# Designing a nanobody against bacterial large ribosomal subunit protein uL24

Target, uL24: MARLKSGDTVEVISGAEKGKRGKVLNVDLGSGRVTVQGVNMVYKHLRKSQKHPQGGRIQLESGVDISNVMLIDPKDGKPTRVRMEIDGNGKKVRVSSRSGEPV

Starting nanobody, numbered sequentially along the chain: EVQLVESGGGVVQPGRSLRLSCAASGFTISKANMHWVRQAPGKGLEWIGNINKFDGTRYNPSLKSLVTISRDDSTNTLYLQMNSLRAEDTAIYYCARIEYGFGPDEAPIDSWGKGTLVTVSS

Co-folded model of the target and the binder:
Amino acid sequence: MARLKSGDTVEVISGAEKGKRGKVLNVDLGSGRVTVQGVNMVYKHLRKSQKHPQGGRIQLESGVDISNVMLIDPKDGKPTRVRMEIDGNGKKVRVSSRSGEPV
Amino acid sequence: EVQLVESGGGVVQPGRSLRLSCAASGFTISKANMHWVRQAPGKGLEWIGNINKFDGTRYNPSLKSLVTISRDDSTNTLYLQMNSLRAEDTAIYYCARIEYGFGPDEAPIDSWGKGTLVTVSS
Repeated sequence: MARLKSGDTVEVISGAEKGKRGKVLNVDLGSGRVTVQGVNMVYKHLRKSQKHPQGGRIQLESGVDISNVMLIDPKDGKPTRVRMEIDGNGKKVRVSSRSGEPV
Repeated sequence: EVQLVESGGGVVQPGRSLRLSCAASGFTISKANMHWVRQAPGKGLEWIGNINKFDGTRYNPSLKSLVTISRDDSTNTLYLQMNSLRAEDTAIYYCARIEYGFGPDEAPIDSWGKGTLVTVSS
């Protein structure tokens, strides 16, 4: 559940953005969506004036479904599933299912 | 309360460089998605670029070679460096906090400065 955090490097594994990589900017657990740097760039209109939609557009990362991204294995650099393990201090640590390395 | 105060504007000759500052208070700019936007007389808003919390920058393609966005986290200040200024760069320059979009096609501006005027005059 808390598998993705802001700052994680992920790859998009399905959809129109498949193959793109970037850092996680924000995670919205309520909607199950995540924004990833450089991924799913959409134009938005600035809200300052309703009279000027065409001149006041910016590009922002829009959310993608959290199920469409995977963390990158630190050892081989490929997308990986993760599991939770307990370290020697009793704390949960997120590890790659591919290499067993912490992610 | 959140405040953004732009400074550094003024009258400059074409071909010169100018650095604008945006002093932020009430929040930490290193944790926000910060933007520069300008408005030329009689024109709509034009996006210049942004810097995200991981120092990732993006720029309006028409301005990319002319501008650089940076910040100083120790002074909570955002900067816009503009080079090779032209008369068409005359505008009011604003810094803004605009977060990532999850909703419809509008971008809500969380915070907006009062702007600083740059006049490029030969």

All structures here are modeled, and every effect on binding is a prediction rather than a measurement.

## Design 1: Phe54→Val/Arg58→Tyr/Ile98→Phe/Phe102→Ile

The template, meaning the best design so far, is initially the starting nanobody. In CDR2, its Phe54 rests on target Gly7, Lys23 and Leu25, and its Arg58 forms a salt bridge with target Glu61. In CDR3, Ile98 meets target Ile58, while Phe102 covers target Asn26, Asp28, Arg33 and Thr35.

This binder is predicted to bind more weakly than the template. Its pose is unreliable, so blaming the lost salt bridge is only a guess.

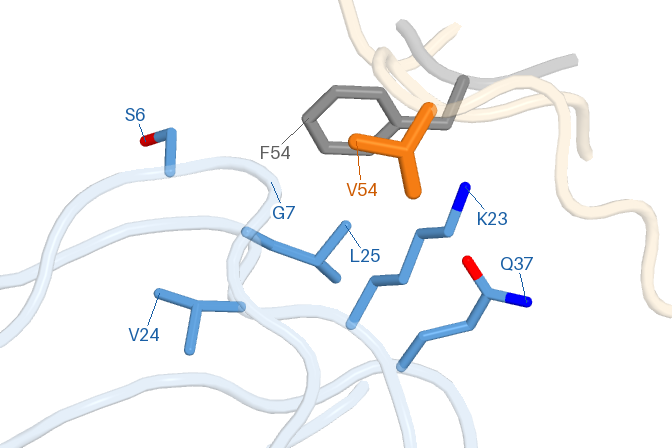
Phe54→Val near target Gly7, Lys23 and Leu25, with the old side chain gray, the new one orange and target residues blue. In every panel, a dashed line is a polar contact in that particular model; the description keeps to bonds found in a majority of the models.

## Design 2: Glu99→Phe/Gly101→Glu

In CDR3, Glu99 has no steady partner and Gly101 grazes target Lys44. With both mutations applied, predicted binding is roughly maintained, and the template stays. Phe99 only brushes target Leu60 and Glu101 target Lys44, so the larger side chains apparently bury little extra surface.

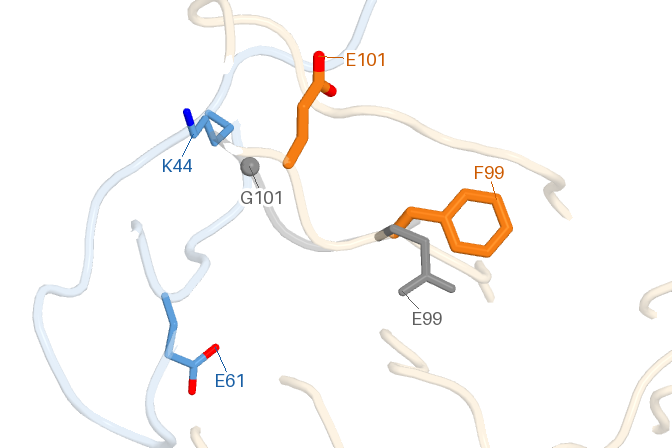
Glu99→Phe/Gly101→Glu with target Lys44 and Glu61.

## Design 3: Asn52→His/Phe54→Ile/Gly56→Asn/Pro108→Tyr

In CDR2, Asn52 hydrogen-bonds to target Gln37, Gly56 skims that glutamine, and Phe54 covers target Leu25. Pro108 in CDR3 leans on target Arg47. For this binder, the mutations are expected to hinder binding and are dropped. No dependable pose shows which is responsible.

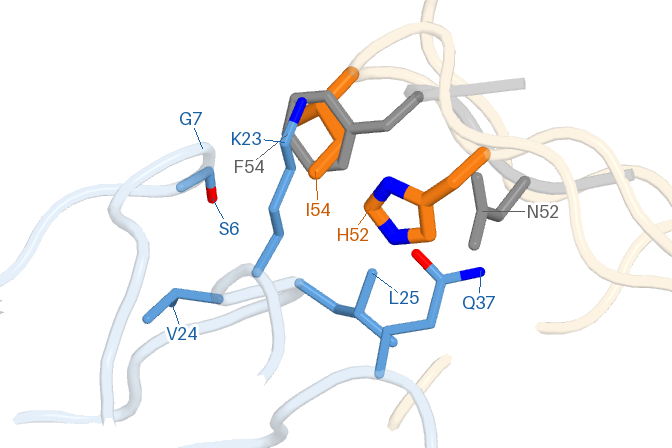
Asn52→His/Phe54→Ile with target Lys23, Leu25 and Gln37.

## Design 4: Phe54→Tyr/Gly56→Asp/Gly103→Tyr

Binder Phe54 occupies the target's Leu25 patch, while Gly56 and Gly103 lightly touch target Gln37 and Lys44, respectively. These loop mutations disfavor binding in the model and are discarded. The geometry is uncertain, but replacing two glycines may restrict useful backbone conformations.

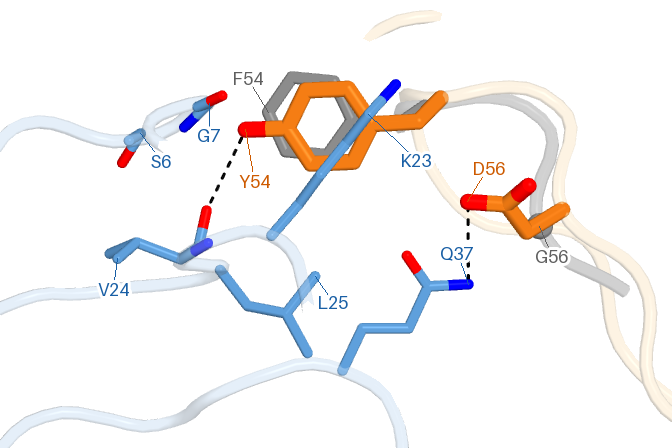
Phe54→Tyr/Gly56→Asp with target Lys23, Leu25 and Gln37.

## Design 5: His35→Thr/Gly56→Tyr/Glu106→Tyr

His35 in CDR1 grazes target Ile58 and Leu60. Binder Gly56 skims target Gln37, and Glu106 pairs with target Arg47. This design is computed to bind far more weakly than the template, with no trustworthy pose. Tyrosine at 56 may crowd CDR2, although its effect is not isolated.

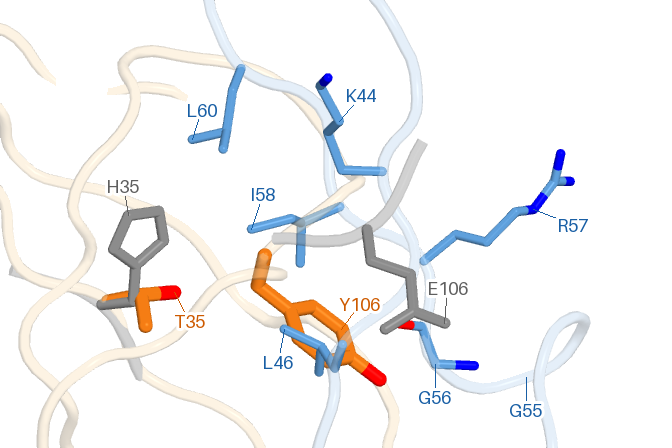
His35→Thr/Glu106→Tyr laid onto the template's pose, with target Lys44, Ile58 and Leu60.

## Design 6: Arg58→Lys/Glu99→Leu

Binder Arg58 lies against target Met41 and pairs with target Glu61, whereas Glu99 lacks a lasting contact. With these mutations, predicted binding is reduced, and neither is kept. The pose is unresolved. Since position 99 has tolerated phenylalanine, suspicion falls on lysine, which keeps the charge but lacks arginine's broad, hydrogen-bonding guanidinium group.

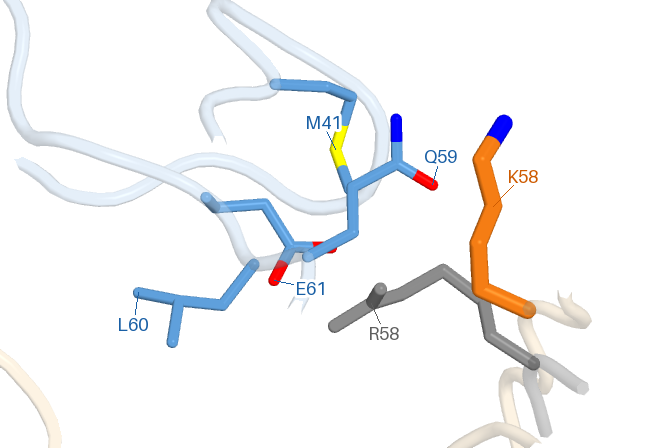
Arg58→Lys with target Met41 and Glu61.

## Design 7: Glu106→Phe/Ala107→Tyr

In CDR3, Glu106 pairs with target Arg47, while Ala107 touches target Ile58 and shares a backbone hydrogen bond with target His45. The pair is modeled as roughly binding-neutral and is not adopted. Phe106 now meets target Leu60 and Tyr107 target Arg47, so aromatic packing may offset the lost polar bonds.

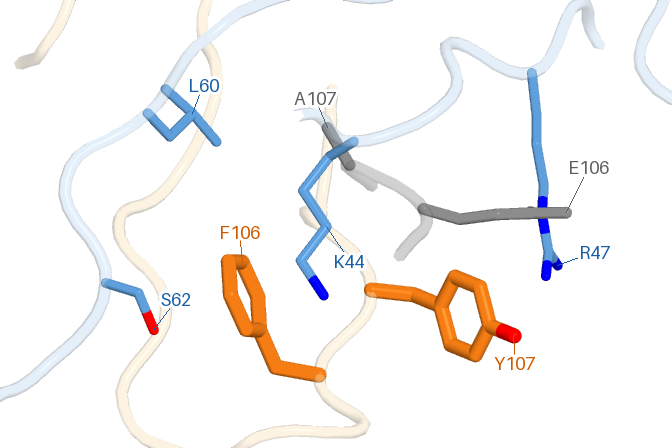
Glu106→Phe/Ala107→Tyr with target Arg47 and Leu60, the old binder laid onto the new pose.

## Design 8: Asn52→Val/Ile98→Leu

Binder Asn52 contacts target Leu25 and Gln37, and Ile98 meets target Ile58. These mutations have a nearly neutral predicted influence on binding, leaving the template unchanged. Both keep their partners, though valine forfeits the hydrogen bond. The pose shifts: binder Tyr100 trades target Leu25 for Val42 and Ser62, and Lys53 bonds to target Asn26, perhaps compensating.

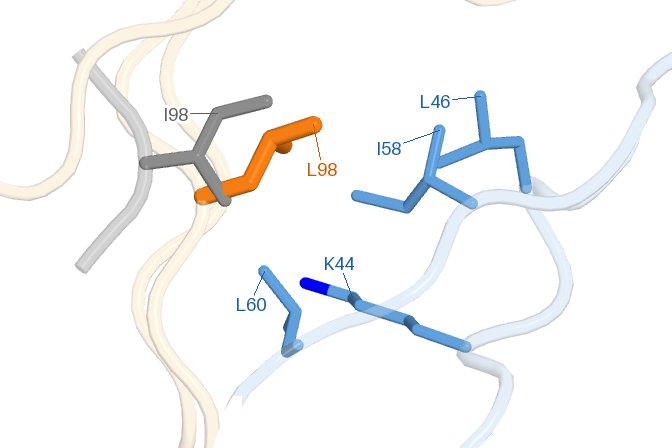
Ile98→Leu with target Leu46, Ile58 and Leu60.

## Design 9: Asp105→Asn/Glu106→Asp

Binder Asp105 shares a backbone hydrogen bond with target His45, and Glu106 pairs with target Arg47. This design is expected to bind about as strongly as the template, which stays. Both positions disengage, but new backbone bonds from binder Gly101 and Phe102 to target Gly63 and Arg33 may balance the loss.

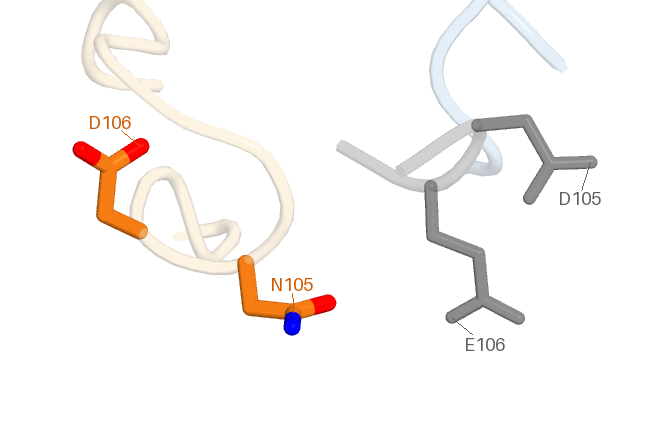
Asp105→Asn/Glu106→Asp, the old binder laid onto the new pose, with no target residue close enough to draw.

## Design 10: Phe54→Leu/Gly103→Arg

Binder Phe54 rests on target Gly7, Lys23 and Leu25, and Gly103 grazes target Lys44. With both mutations applied, predicted binding is enhanced, and this design becomes the template.

Leu54 covers the same patch, suggesting that a ring is unnecessary. Arg103 gains a backbone hydrogen bond to target Lys44, and binder Lys53 bonds to target Asn26. Either mutation could supply the benefit.

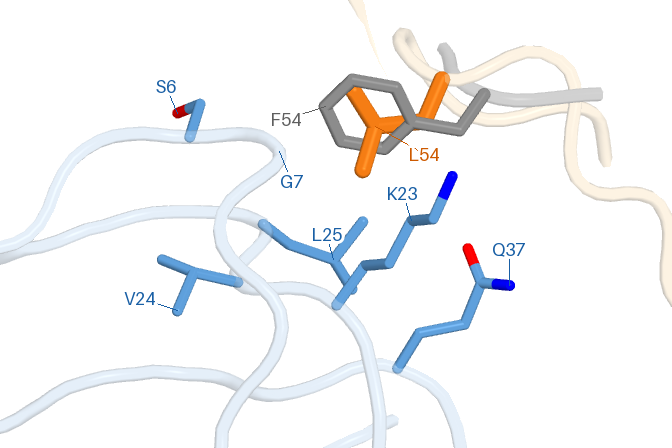
Phe54→Leu with target Gly7, Lys23 and Leu25.

## Design 11: Asn52→Trp/Lys53→Ile/Phe102→Arg/Glu106→Gln

All four template residues make hydrogen bonds: Asn52 to target Gln37, Lys53 to target Ser6, Leu25 and Asn26, and the Phe102 and Glu106 backbones to target Arg33 and Lys44. The combination is predicted to hinder binding severely and is dropped. No reliable pose emerges, but tryptophan may be too bulky, and Arg102 may repel target Arg33.

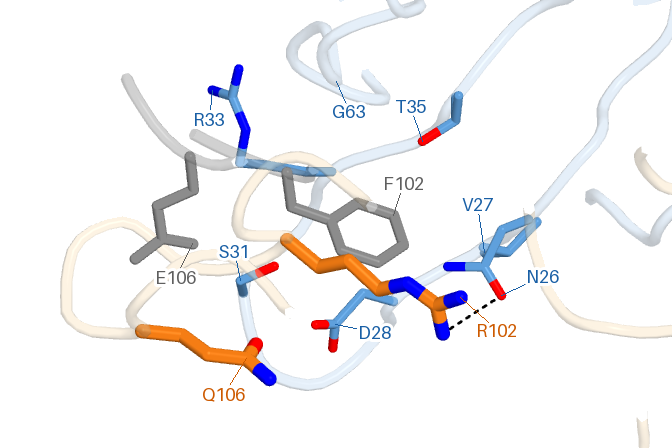
Phe102→Arg/Glu106→Gln with target Asp28, Arg33 and Thr35.

## Design 12: Tyr100→Ser/Gly101→Gln/Phe102→Asn

Binder Tyr100 lies against target Leu25 and Glu61, Gly101 skims the surface around target Ser62, and Phe102 covers a patch including target Val27 and Thr35. These CDR3 mutations disfavor computed binding and are discarded.

Ser100 scarcely reaches the target. Gln101 bonds through its backbone to target Lys44, and Asn102 bonds to target Ser31 and Gly63, but these hydrogen bonds seemingly cannot replace two packed rings.

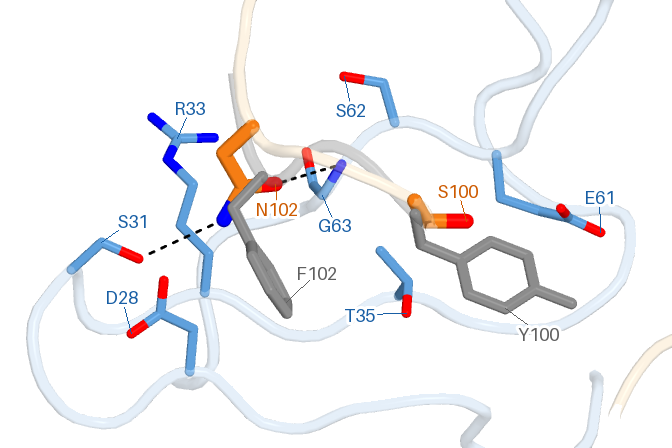
Tyr100→Ser/Phe102→Asn with target Ser31, Thr35, Glu61 and Gly63.

## Design 13: Arg58→Glu/Glu99→Thr/Arg103→His

Binder Arg58 pairs with target Glu61, Glu99 brushes target Asn26 and Leu60, and the Arg103 backbone bonds to target Lys44. This design is predicted to bind far more weakly than the template. Its placement is uncertain, but repulsion between Glu58 and target Glu61 is a plausible cause.

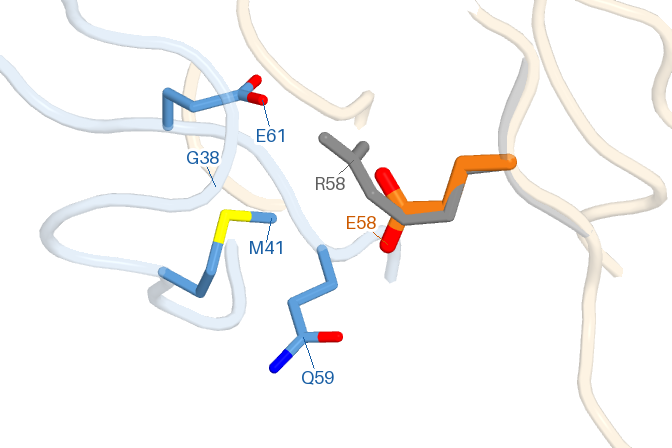
Arg58→Glu laid onto the template's pose, with target Met41 and Glu61.

## Design 14: Asn52→Ile/Leu54→Asp/Ala107→Met

Binder Asn52 and Leu54 both touch target Leu25, while Ala107 now lacks a steady partner. With these mutations, modeled binding is sharply reduced, and the template stands. No convincing pose is found, though burying charged aspartate against a nonpolar patch would probably be costly.

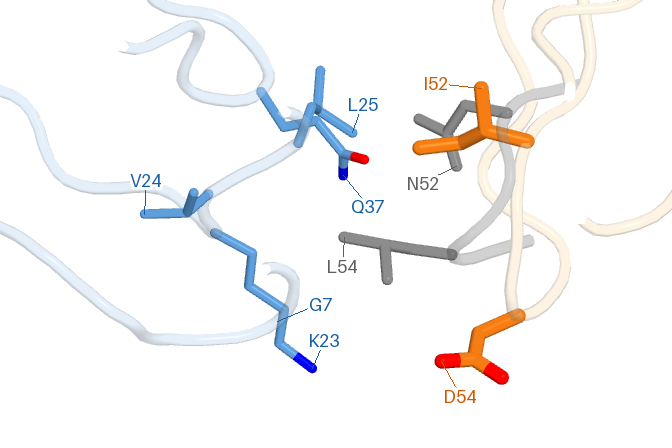
Asn52→Ile/Leu54→Asp laid onto the template's pose, with target Lys23, Leu25 and Gln37.

## Design 15: Leu54→Phe/Tyr100→His/Phe102→Tyr

Binder Leu54 and Tyr100 contact target Leu25, and Phe102 spreads over the patch around target Arg33. For this binder, the mutations are expected to hinder binding and are not kept.

Phe54 regains its old patch and Tyr102 bonds to target Asn26, but His100 disengages. Thinner CDR3 packing may explain the decline, possibly together with the reversion at 54.

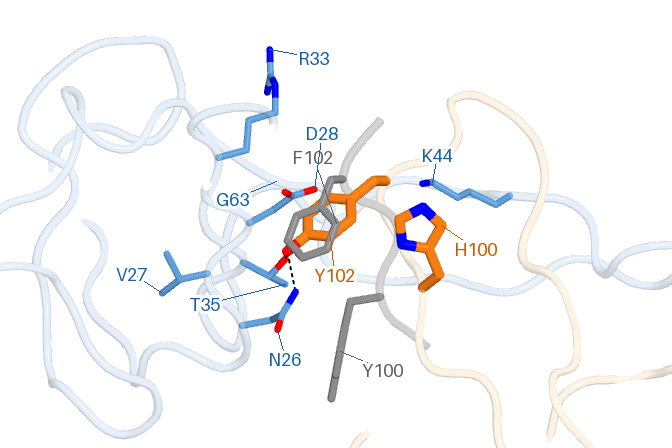
Tyr100→His/Phe102→Tyr with target Asn26, Asp28 and Arg33.

## Design 16: Gly101→Pro/Phe102→Leu/Ile109→Asn

Binder Gly101 only skims target Thr35 and Glu61 through Gly63, Phe102 covers the target's Arg33 patch, and Ile109 has no stable contact. These CDR3 mutations strongly favor predicted binding, giving a new template.

Pro101 nestles against target Lys44, Leu60 and Ser62, and Leu102 against target Asp28. Both form backbone hydrogen bonds with target Gly63. Binder Arg103 also bonds to target Ser62, and Pro104 reaches target Val42. Proline may stiffen the loop in a complementary shape, although no mutation is tested alone.

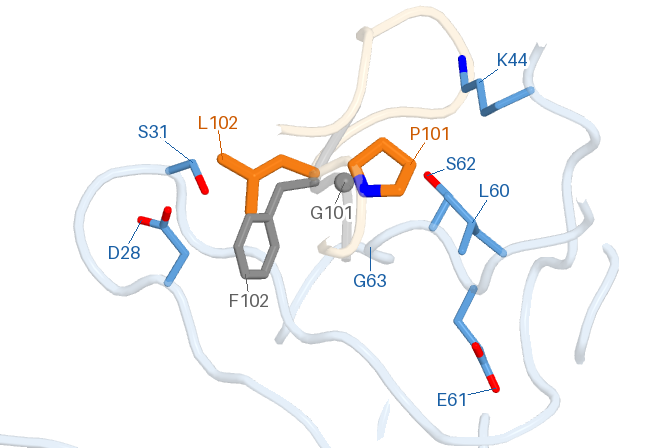
Gly101→Pro/Phe102→Leu with target Asp28, Lys44, Leu60 and Gly63.

## Design 17: Lys53→Leu/Arg103→Gly

Binder Lys53 hydrogen-bonds to target Ser6 and Leu25, while Arg103 lies against target Arg33 despite their like charges. This design is computed to bind more weakly than the template. Leu53 keeps only its packing with target Leu25. Gly103 retains the backbone bond to target Ser62, but Pro104 leaves target Val42, suggesting a looser loop.

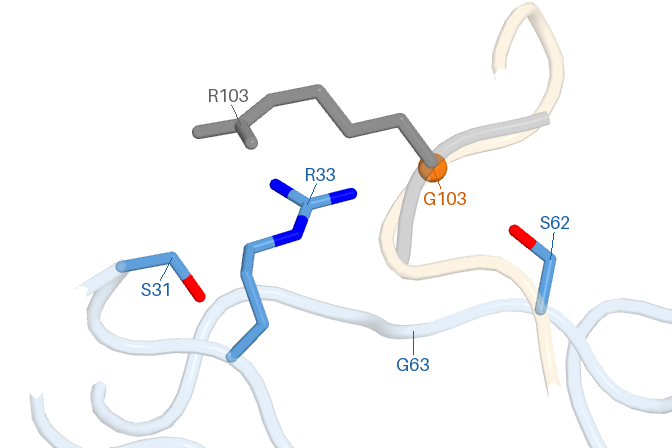
Arg103→Gly with target Arg33 and Ser62.

## Design 18: Arg58→Asn/Leu102→Glu

Binder Arg58 bonds to target Gln59 and Glu61, and Leu102 rests on target Asp28. With both mutations applied, predicted binding is greatly reduced, so neither is retained. The pose is undetermined, but asparagine cannot form the salt bridge, and glutamate may repel target Asp28.

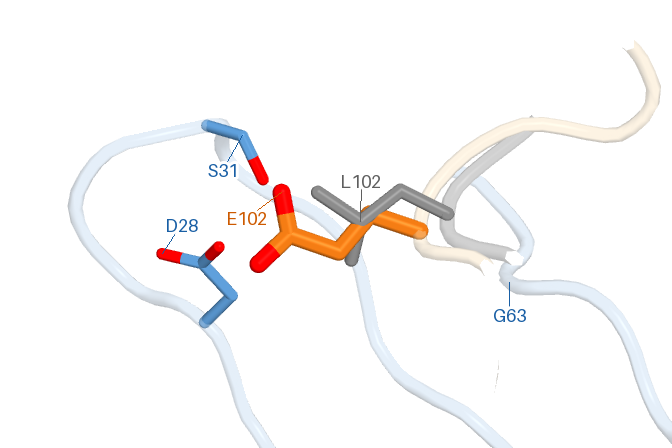
Leu102→Glu with target Asp28, Ser31 and Gly63.

## Design 19: Lys53→Leu/Glu99→Asp/Ala107→Asp/Asp110→Ala

Binder Lys53 bonds to target Ser6 and Leu25. In CDR3, Glu99 grazes target Leu60, Asp110 grazes target Arg47, and Ala107 has no steady partner. The combination is predicted to help binding and is carried forward.

Leu53 and Asp99 only brush the target, and Asp107 and Ala110 make no lasting contact, so the contacts do not explain the gain. The tolerance of Leu53 here does point to Arg103→Gly as the likelier liability in design 17.

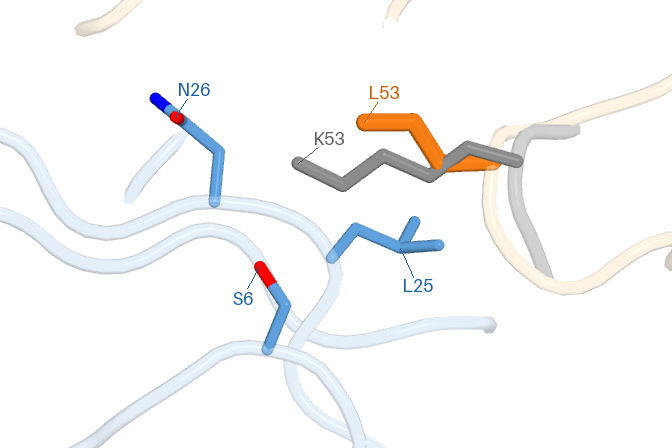
Lys53→Leu with target Ser6, Leu25 and Asn26.

## The accumulated mutations

Design 19 is the best overall, with far stronger predicted binding than the starting nanobody. It carries Lys53→Leu/Phe54→Leu/Glu99→Asp/Gly101→Pro/Phe102→Leu/Gly103→Arg/Ala107→Asp/Ile109→Asn/Asp110→Ala.

Final sequence: EVQLVESGGGVVQPGRSLRLSCAASGFTISKANMHWVRQAPGKGLEWIGNINLLDGTRYNPSLKSLVTISRDDSTNTLYLQMNSLRAEDTAIYYCARIDYPLRPDEDPNASWGKGTLVTVSS

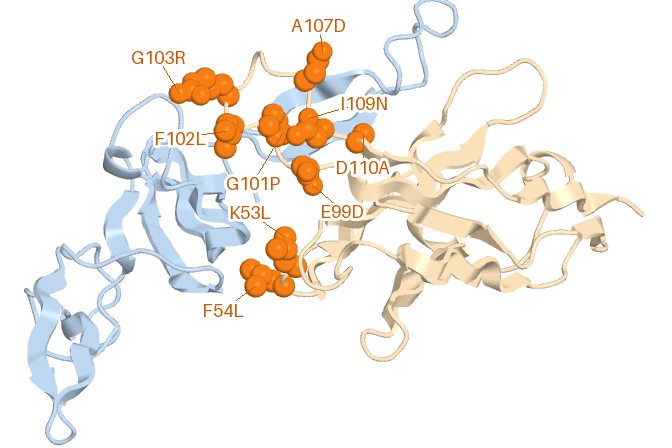
The final complex, with the target pale blue, the binder pale orange and side chains that differ from the start as orange spheres.

## What uL24 asks of a binder

Because mutations are always tested in groups, preferences at single positions remain inferences. In CDR2, the predictions favor leucine at 54 on the target's Leu25 patch, a compact residue such as asparagine at 52, and arginine at 58 opposite target Glu61. In CDR3, they favor an aliphatic residue at 98 against target Ile58, then Tyr100, Pro101, Leu102 and Arg103, a stretch combining close packing with backbone bonds to target Gly63. Framework Val37, Leu45, Trp47 and Trp112 add hydrophobic side chains against target Leu46, Arg47 and Ile58.

Binder positions 99 and 105 through 107 appear more forgiving. The predictions argue against designs that replace Arg58, Tyr100 or Gly56, put aspartate at 54, or place either charge at 102 near target Asp28 and Arg33.